How do you grip a protein surface where acidic side chains sit beside small residues and a stretch of exposed backbone? Carboxylates are comfortable in water, and a binder that covers them has to repay the loss of that solvation. That is the problem posed by our target, a heavy-metal-associated domain-containing protein from an Actinomycetes bacterium.

Here is the target sequence: MSDVFSVADMTCGHCKTTVENAVSSLDGVRSAEVNLEAKTVTVNHDETVDSTSIVGAIEDAGYQVA

We start from this 92-residue minibinder: SEEEMDRILDRIEERVPAAKNPARGLRRLTERIIANKGLPREARELVRKAKRNVGSLRDVVEDETDDEAVKEDVDRFAELVDELEREVDANS

In silico complex, binder last:
Amino acid sequence: MSDVFSVADMTCGHCKTTVENAVSSLDGVRSAEVNLEAKTVTVNHDETVDSTSIVGAIEDAGYQVA
Amino acid sequence: SEEEMDRILDRIEERVPAAKNPARGLRRLTERIIANKGLPREARELVRKAKRNVGSLRDVVEDETDDEAVKEDVDRFAELVDELEREVDANS
Repeated sequence: MSDVFSVADMTCGHCKTTVENAVSSLDGVRSAEVNLEAKTVTVNHDETVDSTSIVGAIEDAGYQVA
Repeated sequence: SEEEMDRILDRIEERVPAAKNPARGLRRLTERIIANKGLPREARELVRKAKRNVGSLRDVVEDETDDEAVKEDVDRFAELVDELEREVDANS
């Protein structure tokens, strides 16, 4: 499954690494890709991961999901 | 203490505005660790997240400044997170 999240306050390269690592640490996430130009996080995950968990991981890293 | 952690993050953000995002994450995580001390399994997971986020904070600080005082503040925050971990372990 693939979900896309809008995270407007990602402004730097550290932002990309931080968010990708945080989301990838969730069990069942296959990949996480940040696009800094689009301000999006694209997450490939299995059915055991819900969007609330992904949003929580992004927010725990210090970023707001729109 | 949570107040000491907040003061440290405030000092870091004052000197390094780019640290705003990792500092926000750390405030959220430490608040939740303290609130969940009675649930050690959940508190330990939050500690693991906080340690990762300290690494992100350190990376930002090292790229943005050579100020040793700010680097020492990051190290002190990391030490306080380790103390929280020990408190969580003691409650399990």

The structures and outcomes here are all computed predictions, and none has been checked by experiment. Each step makes replacements in the current lead, the best binder so far, which initially meets the target through its second and third helices.

## Step 1: N21V, R52K, D63E

Basically, N21V, R52K and D63E together push predicted binding downward. In the lead, binder Asn21 on helix 2 hydrogen-bonds to target Asp9 and the Gly62 backbone, and rests against Tyr63. On helix 3, Arg52 and Asp63 hydrogen-bond to target Ser25 and His14, respectively. Valine's side chain cannot hydrogen-bond, which may matter, but the variant has no reliable placement and we cannot separate the replacements. We keep the starting design.

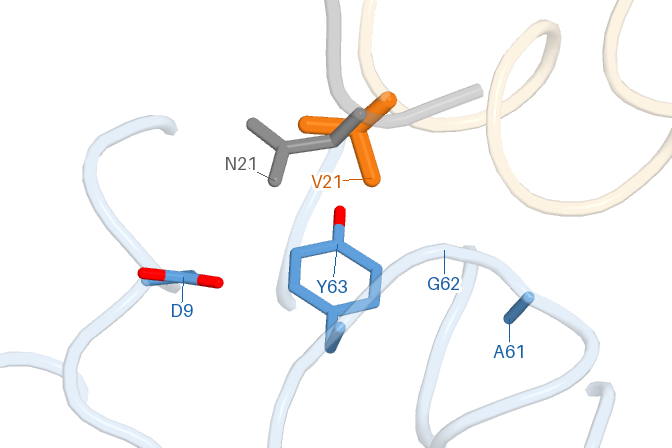
N21V beside target Asp9, Ala61, Gly62 and Tyr63, with the old side chain gray, the new one orange and target residues blue. In every panel, a dashed line is a polar contact in that particular model; the description keeps to bonds found in a majority of the models.

## Step 2: G25E, D63E

After G25E and D63E, the binder is predicted to hold the target far more loosely than the current lead does. Binder Gly25, on helix 2, grazes the target from Glu59 through Gly62. No dependable complex emerges, but glutamate would plausibly crowd that stretch and repel its acids. D63E may contribute too, and we keep neither.

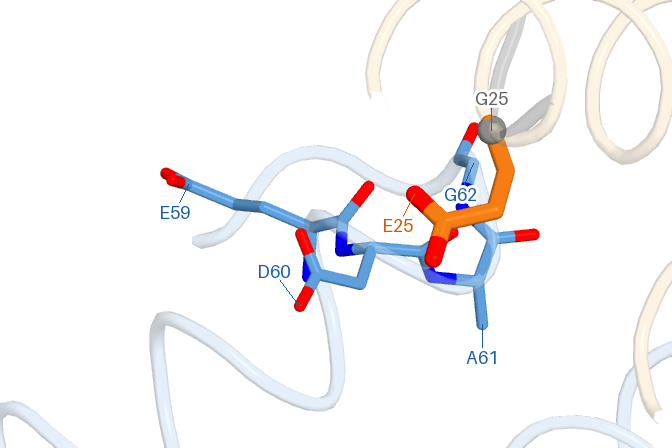
G25E laid onto the earlier design's pose, with target Glu59, Asp60, Ala61 and Gly62.

## Step 3: K49R, S56N

Following K49R and S56N, the modelled complex is more stable. Both sit on helix 3. Like the lysine before it, Arg49 lies against target Asp60 and forms a salt bridge, but it also reaches Ala57. Asn56 trades serine's hydrogen bond to target Thr18 for packing. Elsewhere, binder Arg28 settles against target Asp60, while Asn21 loses its bond to target Asp9 and Asp63 its packing against target His14.

Arginine's broad guanidinium group may suit the carboxylate better, although either replacement could be responsible. Both go forward.

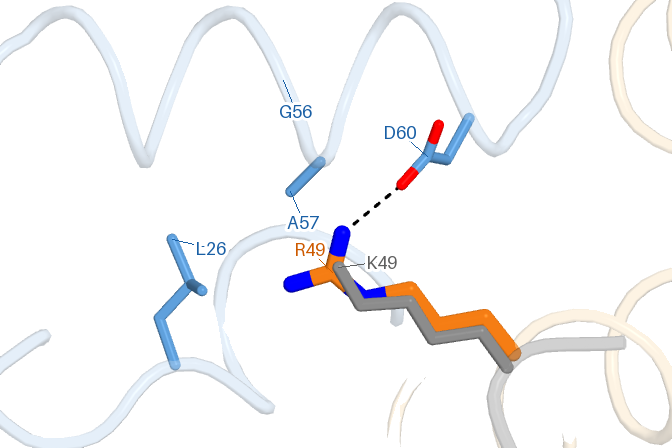
K49R with target Leu26, Gly56, Ala57 and Asp60.

## Step 4: E42V, V47I, N53D

For the variant with E42V, V47I and N53D, predicted affinity rises. On helix 3, positions 42 and 47 have no lasting target contact before or after. Asn53 hydrogen-bonds to the backbone of target Asp60, whereas Asp53 only brushes Asp60 and Ala61. The packing just gained by binder Arg28 and Arg49 also disappears. The contacts don't explain this gain, but it gives us a new lead.

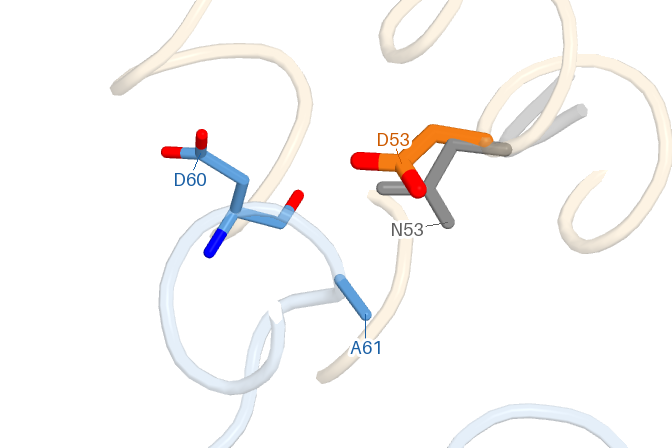
N53D with target Asp60 and Ala61.

## Step 5: G25D, D59E

Set G25D and D59E against the current lead, and the prediction reads far worse. Binder Asp59, on helix 3, only skims target His14, while Gly25 lies close to target Glu59 and Asp60. The variant cannot be placed with confidence. As with glutamate, we can suspect bulk or negative charge at position 25, and the lead stands.

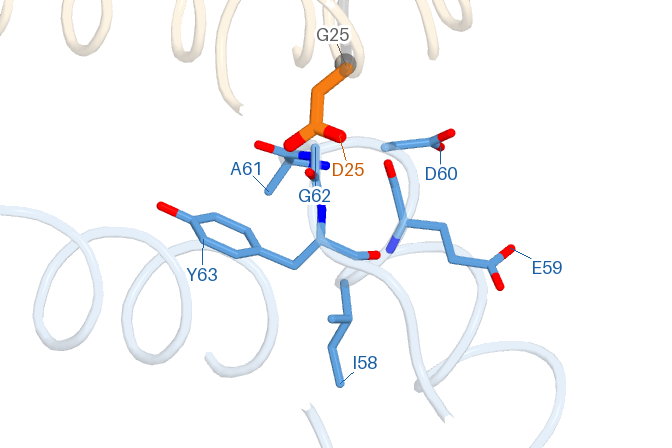
G25D laid onto the earlier design's pose, with target Ile58 through Tyr63.

## Step 6: L46A

Predicted affinity after L46A: improved. Leu46, on helix 3, makes only glancing contact with target Asp60, and alanine makes no stable contact. Meanwhile, binder Arg28 gains a hydrogen bond to the backbone of target Glu59. Perhaps trimming a greasy side chain lets the nearby charged groups settle more comfortably. Here the credit belongs to a single replacement, and we keep it.

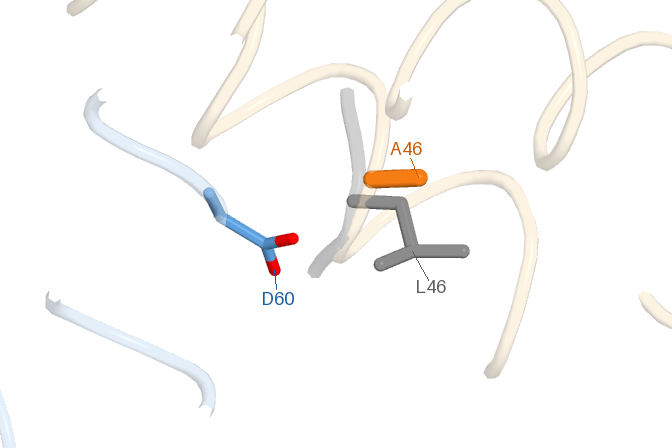
L46A with target Asp60.

## Step 7: G25A, R48S

Basically, G25A with R48S pushes predicted binding sharply downward. Arg48, on helix 3, has just a fleeting contact with target Ser25 in the lead, and the variant finds no trustworthy binding arrangement. Notice that alanine adds only an uncharged methyl group near target Glu59 through Gly62. Lack of room would fit all three substitutes for Gly25, though none is tested alone. We discard the pair.

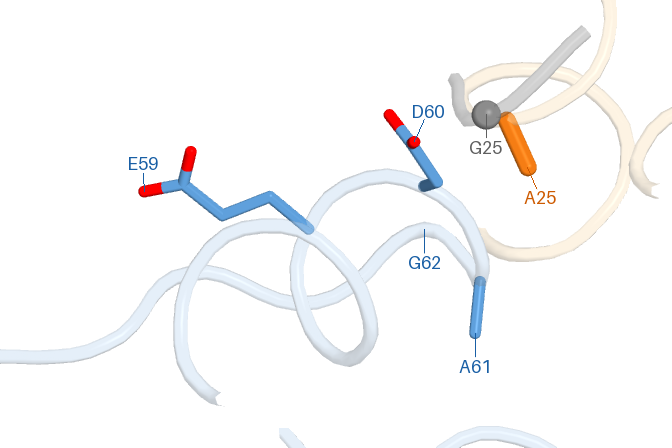
G25A with target Glu59, Asp60, Ala61 and Gly62.

## Step 8: R24K

After R24K, the binder is expected to hold on about as tightly as the current lead does. Arg24, on helix 2, lies against target Gly62 and Gln64. Lysine retains the positive charge and the Gly62 contact, which suggests that touching Gln64 adds little. Arginine stays.

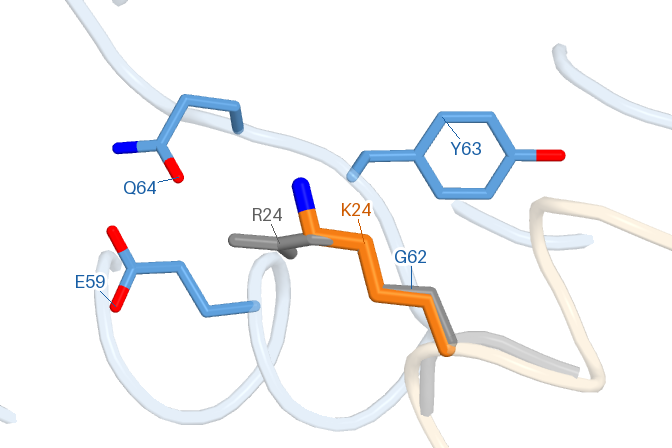
R24K with target Glu59, Gly62, Tyr63 and Gln64.

## Step 9: R52D

Following R52D, the modelled complex is about equally stable. The short aspartate gives up arginine's hydrogen bond to target Ser25, while binder Arg49 regains contact with target Ala57. Either that bond is worth little or the packing compensates. The position tolerates a charge reversal, but the lead keeps Arg52.

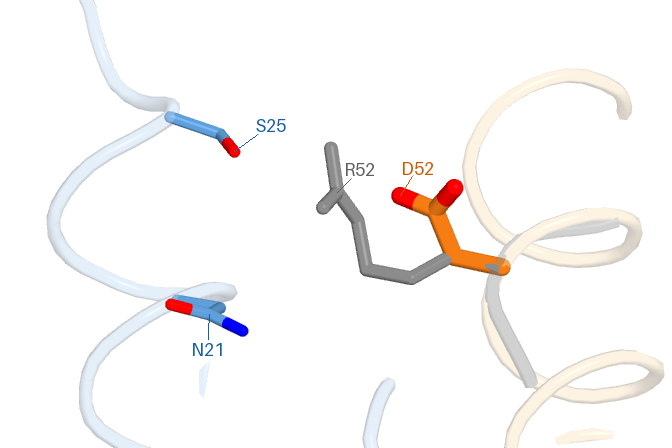
R52D with the target's Asn21 and Ser25.

## Step 10: P22A, K51R

For the P22A and K51R variant, computed affinity rises. Position 22, on helix 2, just grazes target Ala61 with either side chain, and position 51, on helix 3, makes no persistent contact either way. Binder Arg28 even loses its bond to the backbone of target Glu59. The contacts offer no explanation, though a change in helix shape or stability is conceivable. Both replacements join the lead.

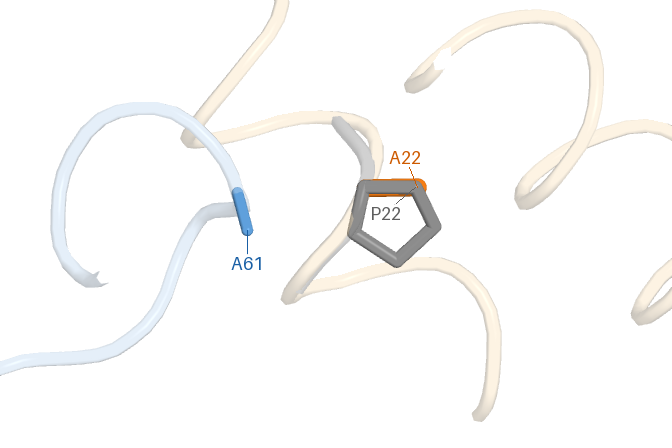
P22A with target Ala61.

## Step 11: L29A, R32Y, N56F

Compare L29A, R32Y and N56F with the current lead, and the prediction comes back far worse. On the lead's helix 2, Leu29 presses against target Asp60 and Arg32 forms a salt bridge with it, while Asn56 on helix 3 meets target Thr18. With no credible complex to inspect, we can only infer that lost packing, lost charge or phenylalanine's bulk does the damage. None goes forward.

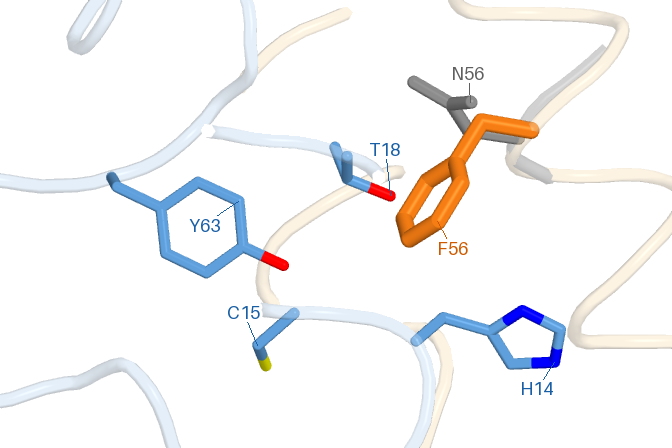
N56F laid onto the earlier design's pose, with target His14, Cys15, Thr18 and Tyr63.

## Step 12: L29Y, R48K

Predicted affinity after L29Y and R48K: greatly reduced. Again the binder's placement is uncertain. R48K preserves the charge of a residue that hardly reaches target Ser25, so suspicion falls on tyrosine, which may not fit where leucine meets target Asp60. Together with the alanine variant, this hints that position 29 prefers a medium-sized side chain. The lead is unchanged.

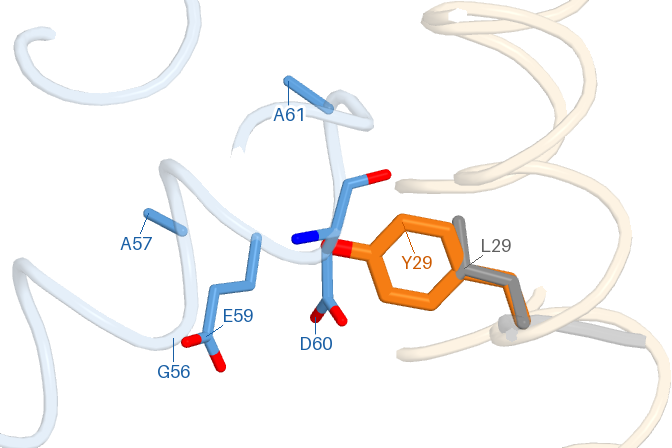
L29Y laid onto the earlier design's pose, with target Gly56, Ala57, Glu59, Asp60 and Ala61.

## Step 13: R49Y

Basically, R49Y drives predicted binding steeply downward. Arginine's salt bridge and packing with target Asp60 give way to a faint touch from tyrosine, and binder Arg52 loses its bond to target Ser25. Because step 9 tolerates losing that bond, the missing grip on Asp60 is the likelier cause. We retain Arg49.

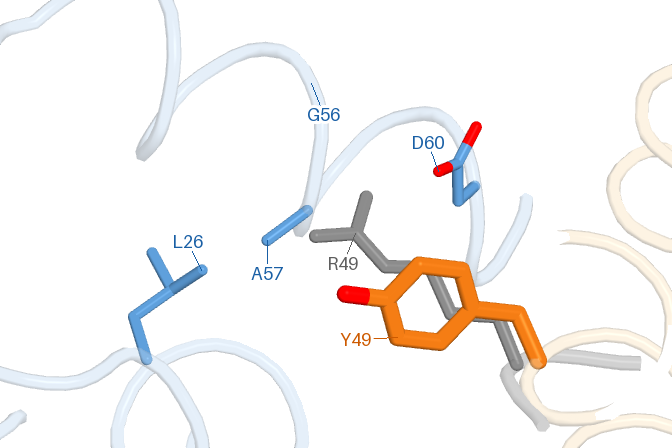
R49Y with target Leu26, Gly56, Ala57 and Asp60.

## Step 14: R49K, D63E

After R49K and D63E, the modelled binder holds on far more loosely than the current lead does. Yet Lys49 keeps the salt bridge and packing with target Asp60, and Glu63 keeps the hydrogen bond to target His14 and adds packing. The losses lie elsewhere: binder Arg52 and Asn56 let go of target Ser25 and Thr18. Helix 3 may sit differently, through either replacement. Conserving charge is apparently not enough, and we drop both.

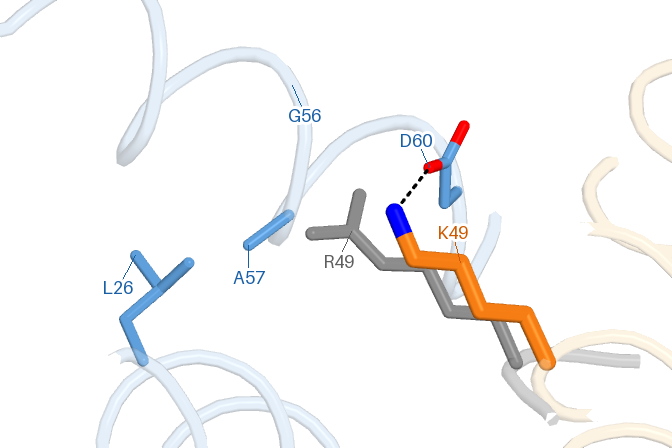
R49K with target Leu26, Gly56, Ala57 and Asp60.

## Step 15: R49F, D63Q

Following R49F and D63Q, the predicted complex is much less stable. Phe49 scarcely meets target Asp60 and cannot form a salt bridge, while Gln63 loses aspartate's hydrogen bond to target His14. The contacts with target Ser25 and Thr18 go too, suggesting a weaker hold along helix 3. The lead stands.

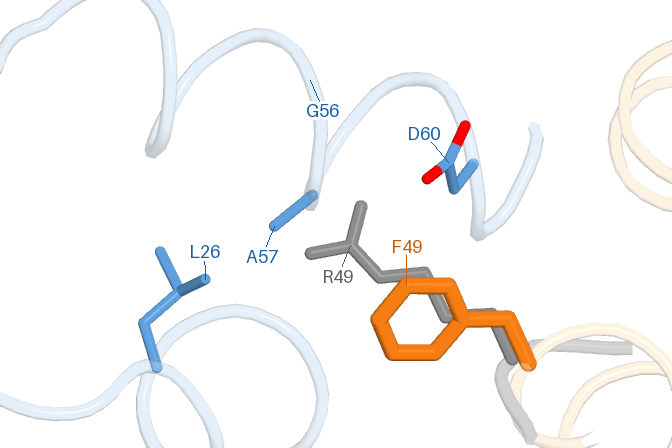
R49F with target Leu26, Gly56, Ala57 and Asp60.

## Step 16: R32K, R49F

For the R32K and R49F variant, expected affinity falls a long way. Lys32 preserves the salt bridge to target Asp60, but Phe49 forfeits its own, and the Ser25 bond and Thr18 packing on the target vanish again. Given tyrosine's effect alone, the aromatic ring at position 49 is the likely culprit. We keep neither replacement.

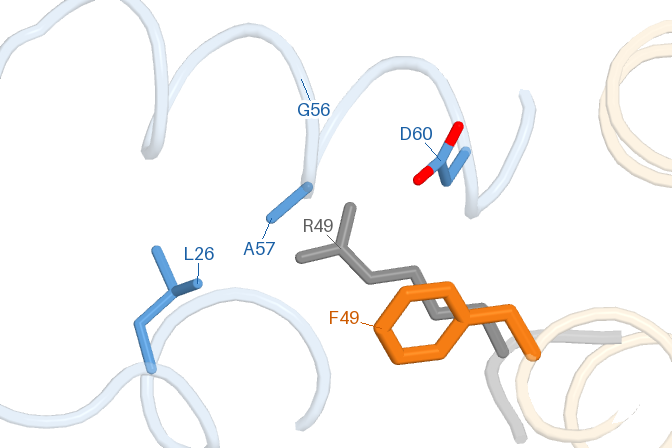
R49F beside target Leu26, Gly56, Ala57 and Asp60.

## What this target wants

The best design is the lead from step 10, predicted to bind far better than the start, with a confidently modelled interface. It carries P22A, E42V, L46A, V47I, K49R, K51R, N53D and S56N.

Here is its sequence: SEEEMDRILDRIEERVPAAKNAARGLRRLTERIIANKGLPRVAREAIRRARRDVGNLRDVVEDETDDEAVKEDVDRFAELVDELEREVDANS

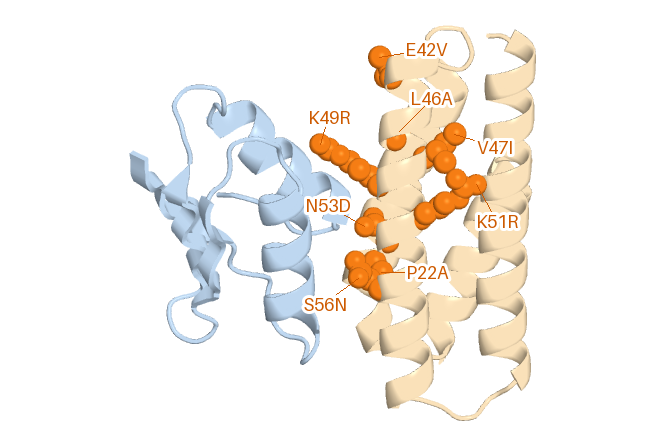
The whole final complex, with the target pale blue, the binder pale orange and side chains that differ from the start as orange spheres.

So, how do we cover those acids? The predictions favor surrounding target Asp60 with positive charge from binder Arg28, Arg32 and Arg49, with Leu29 packed alongside and Arg28 also pairing with target Glu59. On one flank, binder Asn21 and Arg24 donate hydrogen bonds to the target's Gly62 backbone, and Arg24 pairs with target Asp9. On the other, binder Asn56 meets target Thr18, while Val60 and Asp63 engage target His14.

The predictions also favor a small alanine at binder position 46, and tolerate lysine at 24 or aspartate at 52. They argue most directly against an aromatic ring at 49. More tentatively, since these changes always come with others, they favor keeping aspartate at 63, neither shrinking nor enlarging Leu29, and avoiding anything larger than glycine at 25.